# Mutations in a minibinder against Trichuris major sperm protein

The target was major sperm protein from Trichuris.

Target sequence: MSASKGFGLLLVPTESLVIEGKAADTVEVQLVLKNSNDNIRLAYKVKPASPSLIRTQPVIGILEPQQSAVVTVRRMPYDPEQYSGNVTKLLVMSLPISGKVSEPKVFWATTEKEPVKNRISIKIVQT

Starting binder sequence: SEYQLEQYRELFSLFMPPREARRVYRQFRRLLKKASPRSARILFRLAVAAALEFDRRRARRSQ

Computed backbone of the complex, before any changes:
Amino acid sequence: MSASKGFGLLLVPTESLVIEGKAADTVEVQLVLKNSNDNIRLAYKVKPASPSLIRTQPVIGILEPQQSAVVTVRRMPYDPEQYSGNVTKLLVMSLPISGKVSEPKVFWATTEKEPVKNRISIKIVQT
Amino acid sequence: SEYQLEQYRELFSLFMPPREARRVYRQFRRLLKKASPRSARILFRLAVAAALEFDRRRARRSQ
């Protein structure tokens, strides 16, 4: 198993995600995050490179040690004539946090620390 | 497809011991062979739910 570098956040899939469907449809797939640490809490934030095409829910969160979360990755309907590319990216950022942090929105708004970034390529397959 | 099968392998390996991961993988592989594209997306969602439930049960036993 090849773990991502940084603070112990594991992703499934690790590097690439394929979304197949008709351009006019909304298509949802899943990204699974796991905090592999025994004693370290992690905050995460998910940032699509093309936010009009790719949206995620949740966008931010906190993973306790060994906790997992499912991020729904939604590919929005699009006009194939306006979009010439078939690849975009999803950035998953993470940082360790103290036990007193309870609000991921406040943490991400106020932190000055540089997060570990895990990039996932998204391949768009029109059917 | 082969990329779909690899996603199942990664998923189950993350949450289950090797013997259990192999058993559950083979069950989902059989279902995936008969699945339409729409059914395949639903099937993976179910696989994720199963993996998380297995992990939750393991966490309760280790309290």
């Amino acid at each position: 198993m090849s773990a991502s570098k940084g603070f112990g956040l594991l992703l499934v899939p690790t590097e690439s995600l394929v979304i197949e469907g008709k351009a006019a449809d909304t298509v949802e797939v899943q990204l699974v995050l796991k905090n592999s640490n025994d004693n370290i809490r992690l905050a995460y934030k998910v940032k699509p490179a093309s936010p009009s095409l790719i949206r995620t829910q949740p966008v931010i969160g906190i993973l306790e040690p060994q906790q997992s979360a499912v991020v729904t990755v939604r590919r929005m309907p699009y006009d194939p004539e306006q979009y010439s590319g078939n690849v975009t990216k999803l950035l998953v950022m993470s940082l360790p946090i103290s036990g007193k942090v309870s609000e991921p929105k406040v943490f991400w708004a106020t932190t000055e620390k540089e997060p570990v970034k895990n990039r996932i390529s998204i391949k768009i397959v029109q059917t | 497809s082969e990329y779909q099968l690899e996603q199942y392998r990664e998923l189950f390996s993350l949450f289950m011991p090797p013997r259990e991961a192999r058993r559950v993988y083979r069950q989902f592989r059989r279902l995936l062979k008969k699945a339409s594209p729409r059914s395949a997306r639903i099937l993976f969602r179910l696989a994720v739910a199963a993996a998380l439930e297995f992990d939750r049960r393991r966490a309760r036993r280790s309290q």

All structures and outcomes were computed rather than measured, with each effect judged by comparing predicted interfaces.

(1) L11K replaced a leucine in binder helix 1 that lightly touched target V12 and V32. The variant was predicted to bind more weakly than the starting design, which was retained. It could not be placed reliably on the target, perhaps because a charged side chain was poorly suited to a site beside two valines.

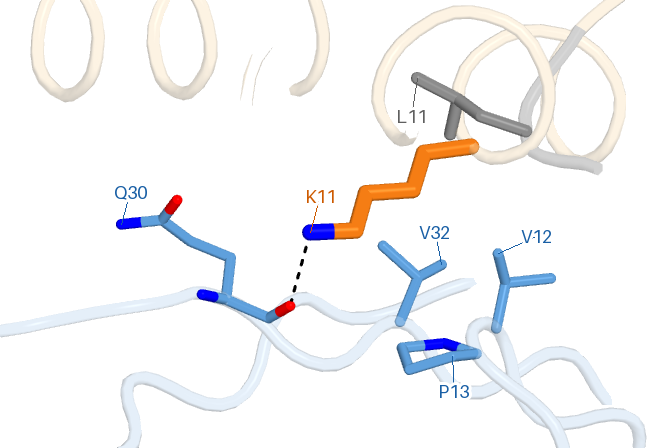
L11K beside target V12, P13, Q30 and V32, with the old side chain in gray, the new one in orange and target residues in blue. Each close-up shows one of several predicted models, with close polar atoms joined by dashes; the description keeps to bonds found in a majority of the models.

(2) K33P changed a lysine in binder helix 2 that had no stable contact with the target. Predicted binding became much tighter, and this became the best design so far. The proline also made no lasting contact, so any explanation must be indirect, such as its ring restricting the backbone in a way that favored the bound fold.

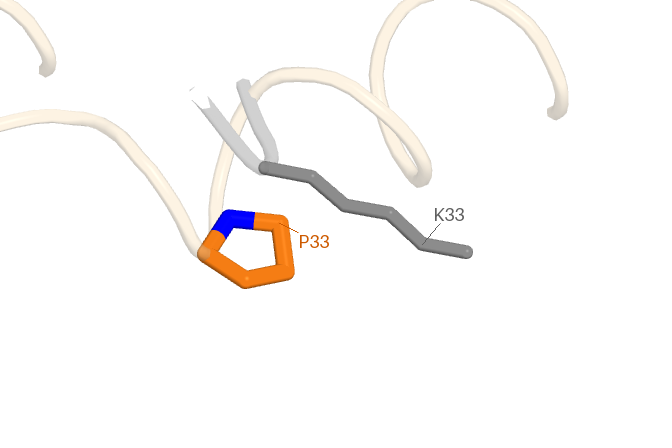
K33P, with no target residue close enough to be drawn.

(3) A59R lengthened an alanine in binder helix 3 that did not engage the target. The variant was predicted to bind more tightly, and A59R was carried forward with K33P. The arginine packed against target Q66, while binder D55 lost its salt bridge to target K34. The long side chain probably reached a surface that alanine could not.

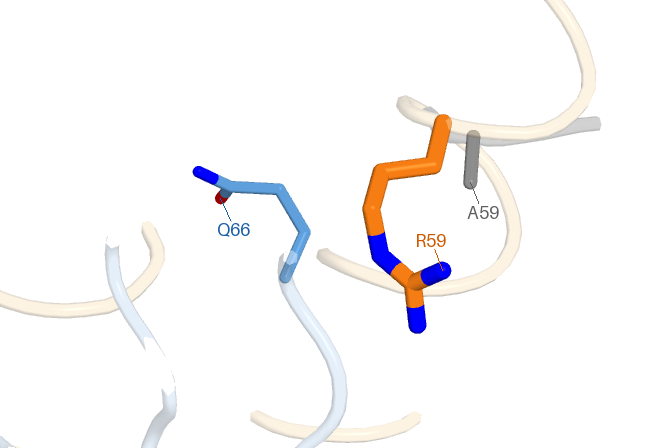
A59R beside target Q66.

(4) R61A shortened an arginine in binder helix 3 with no regular target partner. Predicted binding was essentially unchanged, and the mutation was not kept. Alanine had no partner either, suggesting that this side chain contributed little.

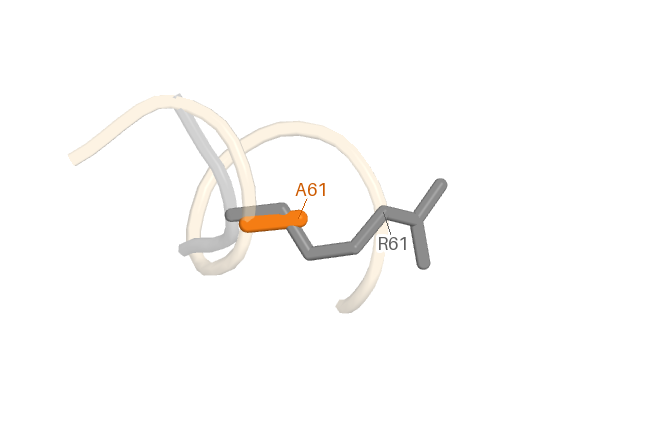
R61A, with no target residue within drawing range.

(5) R29K exchanged one basic residue for another in binder helix 2, where the arginine made no persistent target contact. The variant was expected to bind about as tightly as the best design so far and was set aside. Lysine preserved the charge and added no contact, which probably explained the tolerance.

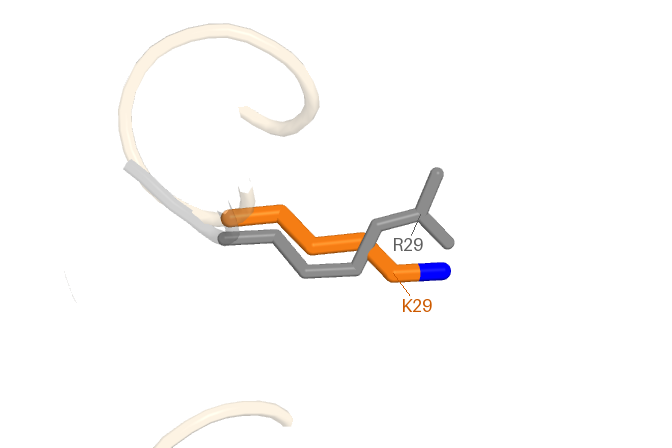
R29K, with no target residue near enough to show.

(6) L46A and R61A together trimmed two residues of binder helix 3, neither in sustained contact with the target. Modelled affinity stayed about level, and the pair was not adopted. Neither alanine engaged the target. Since R61A alone had been neutral, binder L46 also appeared dispensable.

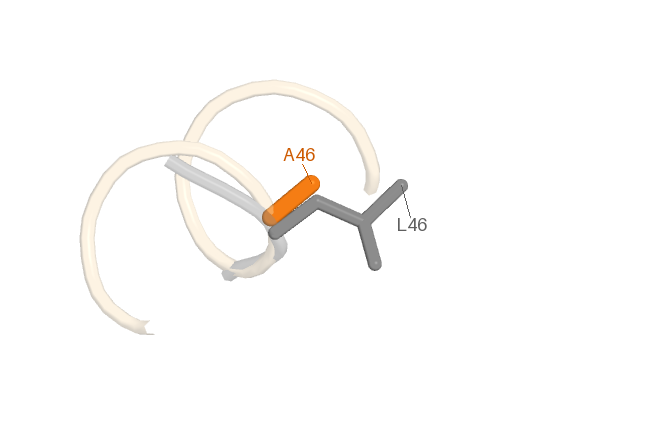
L46A, with no target residue close enough to appear.

(7) I42A and F44E altered binder helix 3, where I42 had no stable target contact and F44 grazed target Q30. The variant was predicted to bind much more weakly and was discarded. Binder A42 found no partner, and E44 only brushed target E28 and Q30. Binder Y3 lost its contacts with target L17 and V18, and binder E10 its hydrogen bond to the target T14 backbone, although binder S1 and L11 gained contacts. Repulsion from target E28 or poorer hydrophobic packing within the binder may have been responsible, but the mutations were not tested separately.

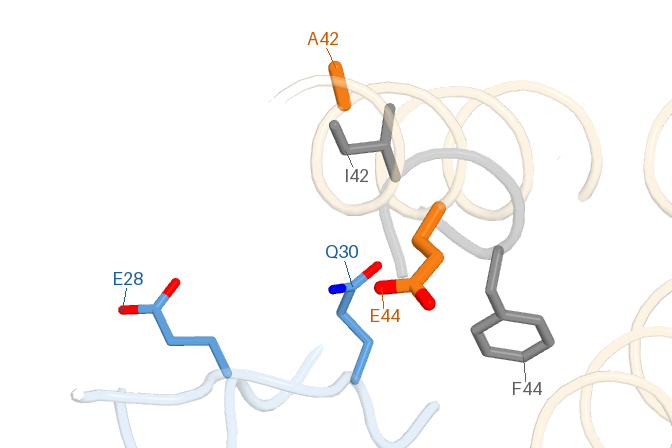
F44E and I42A, shown with target E28 and Q30.

(8) S62R replaced a serine near the binder's C terminus that made no consistent target contact. There was no appreciable change in predicted binding, so serine was retained. Unlike binder R59, this arginine found no partner, suggesting that extra positive charge alone was not enough.

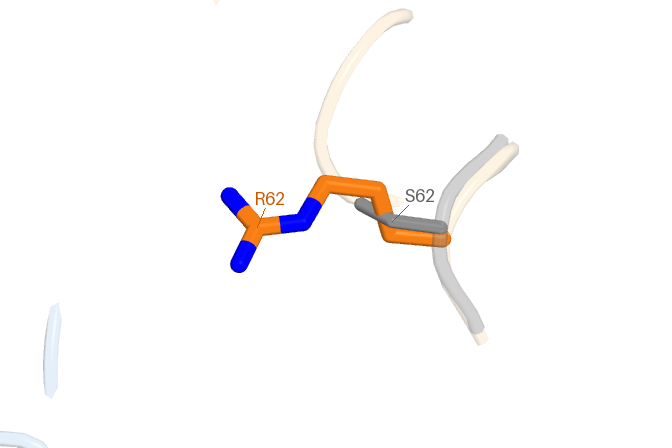
S62R, with no target residue in range to be drawn.

(9) V48Y enlarged a valine in binder helix 3 that rested against target V32. Much weaker binding was predicted, and valine was kept. The tyrosine packed against target V32, S68, A69 and V70 and formed hydrogen bonds with S68 and A69, while binder Q7 and R41 also gained contacts. However, binder F15 lost its packing against target V32, and binder Y3 and R41 lost hydrogen bonds to the target backbone at V18 and E20, respectively. The bulky ring probably made its local contacts at the expense of the overall fit.

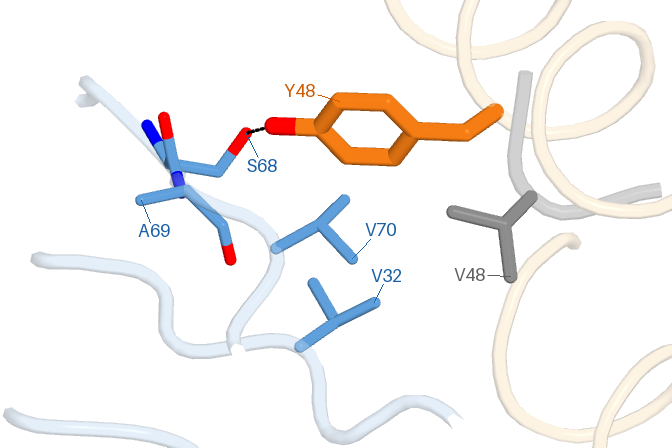
V48Y among target V32, S68, A69 and V70.

(10) Y25T removed an aromatic ring in binder helix 2 that had no lasting target contact. The variant's computed affinity resembled that of the best design so far, which stayed in place. Threonine did not engage the target either. Binder L52 gained packing against target S68 while binder F15 lost it against target V32 and K34, changes that may have offset each other.

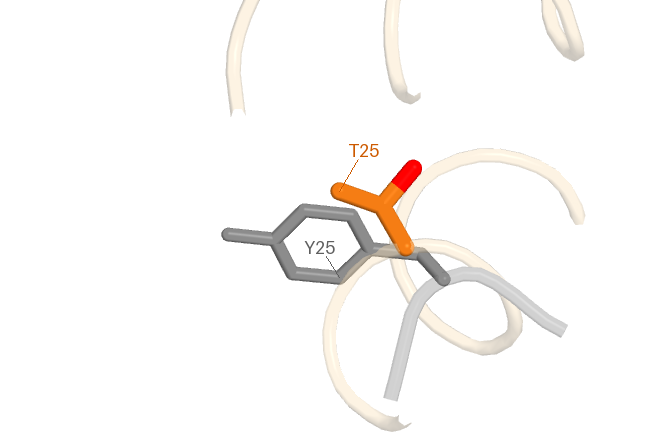
Y25T, with no target residue near enough to be drawn.

(11) F15N replaced a phenylalanine in binder helix 1 that lay against target V32, K34 and S68. This variant was predicted to bind far more weakly and was dropped. No dependable bound arrangement emerged. A small, polar amide presumably could not cover the strand surface as the aromatic ring had.

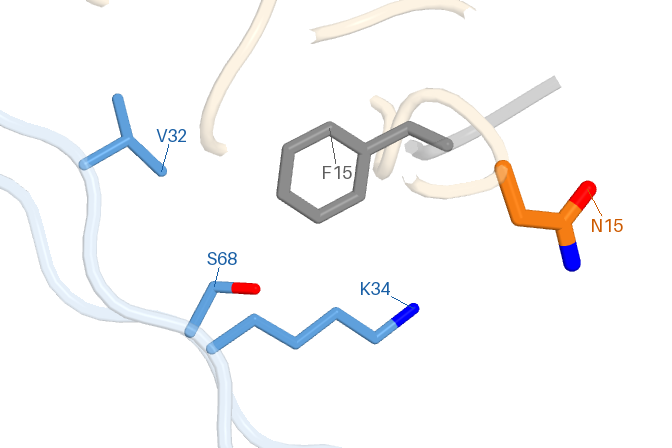
F15N with target V32, K34 and S68.

(12) E10A and R41V removed two charged binder side chains. E10 had packed against target V12 and hydrogen-bonded to the target T14 backbone, while R41 had packed against target V27 and hydrogen-bonded to the target E20 backbone. Predicted binding weakened, and neither mutation was kept. The alanine still lay against target V12, but the valine only skimmed target E28, which gained a salt bridge to binder R45. Loss of the backbone hydrogen bonds was a plausible cause, although the share of each mutation was unresolved.

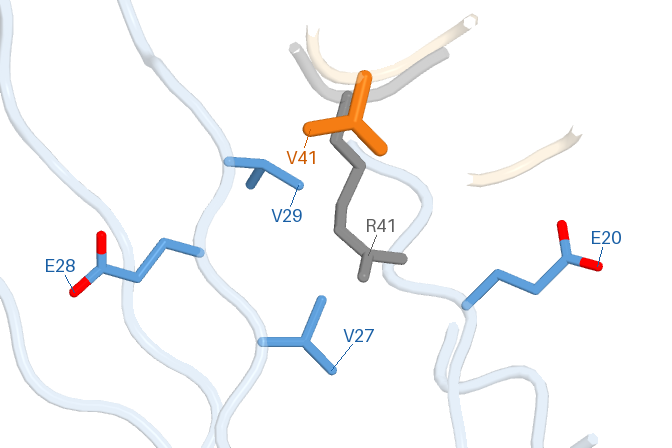
R41V with target E20, V27, E28 and V29.

(13) L11Y placed an aromatic ring where the binder's leucine had made glancing contact with target V12 and V32. The variant was expected to bind much more weakly, so leucine stayed. As with L11K, the binder's placement was uncertain. Both replacements were longer and more polar than leucine, suggesting a preference for a compact hydrophobic residue.

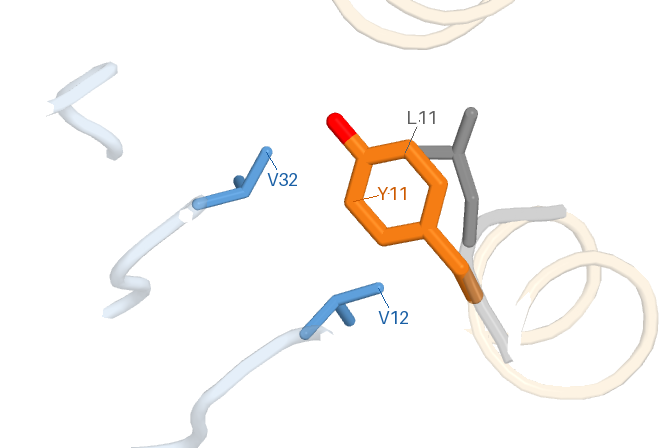
L11Y laid onto the earlier design's pose, with target V12 and V32.

(14) E10H and L52Y changed the binder glutamate that contacted target V12 and T14 and a helix 3 leucine that lightly touched target S68 and V70. Modelled binding was far weaker, and the pair was rejected. The complex was too uncertain for new contacts to be assigned. Histidine may have disrupted the hydrogen bond to target T14, or tyrosine may have crowded the strand, but neither effect was isolated.

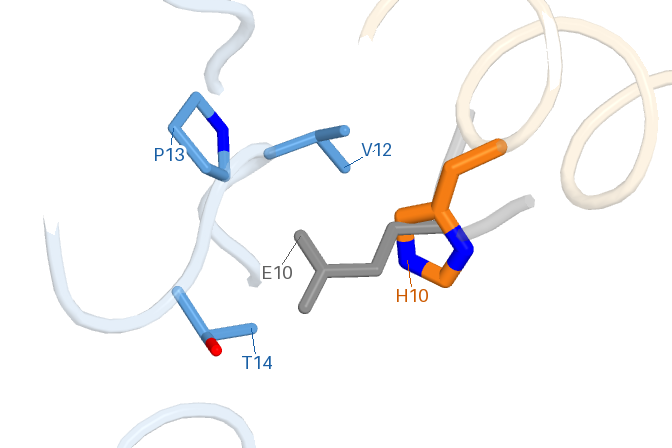
E10H with target V12, P13 and T14.

(15) Q7N shortened a glutamine in binder helix 1 that brushed target V12, P13 and L17. The variant was predicted to bind much more weakly, and glutamine was retained. Asparagine still grazed target V12 and P13 but no longer reached L17, and binder Y3 lost its hydrogen bond to the target V18 backbone. Because the amide was preserved, side-chain length probably mattered, although these modest contact changes did not fully explain so large an effect.

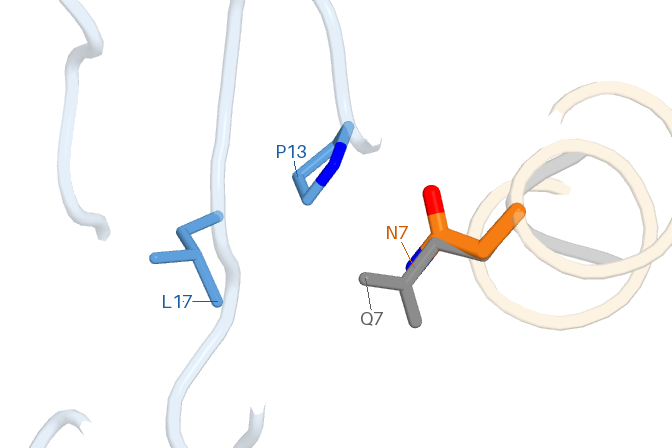
Q7N with target P13 and L17.

(16) Q4L and A50F introduced hydrophobic side chains into binder helices 1 and 3, at positions without stable target contacts. The variant was predicted to bind more tightly than the best design so far, and both mutations were kept. Neither new residue engaged the target. Binder Y3 gained a hydrogen bond to target E20, giving up its packing against target L17 and its bond to the target V18 backbone. Altered packing within the binder may have adjusted helix 1, but neither mutation could be credited alone.

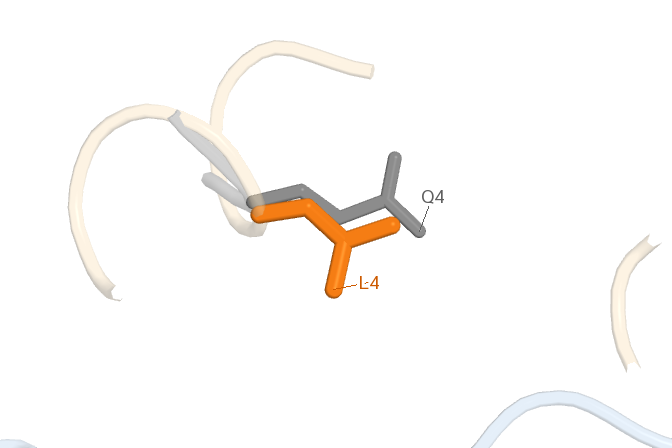
Q4L, with no target residue close enough to show.

The best design overall carried Q4L, K33P, A50F and A59R. It had a confidently modelled interface and was predicted to bind much more tightly than the starting design.

Final binder sequence: SEYLLEQYRELFSLFMPPREARRVYRQFRRLLPKASPRSARILFRLAVAFALEFDRRRRRRSQ

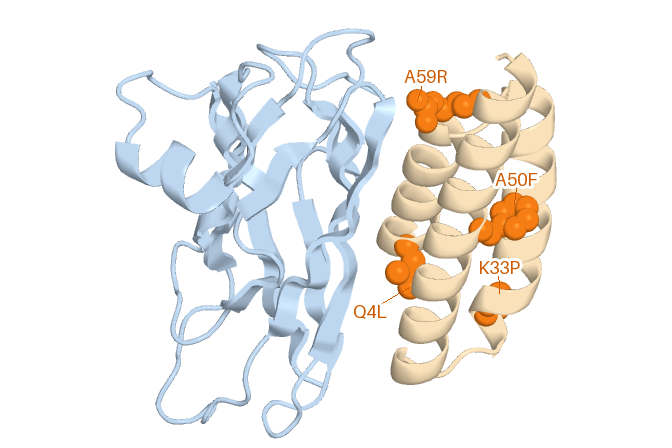
The final complex, with the target in pale blue, the binder in pale orange and side chains that differ from the start as orange spheres.

The predictions favored a binder that laid helices 1 and 3 against the target's strands, with hydrophobic side chains around target L10, V12 and V32. Binder L14, F15 and V48 carried this packing, and the preferences appeared to be an aromatic ring at position 15, a small nonpolar residue at 48 and leucine at 11. The surrounding binder positions suited polar side chains with enough reach: Y3 at target V18 and E20, Q7 at target P13, E10 at target V12 and T14, R41 at target E20 and V27, R45 at target Q30, and R59 at target Q66. Away from direct contact, the predictions favored binder P33 and the combination of L4 and F50. They disfavored lysine or tyrosine at binder position 11, asparagine at 7 or 15, and tyrosine at 48 despite its added contacts, as well as the pairs I42A with F44E, E10A with R41V, and E10H with L52Y.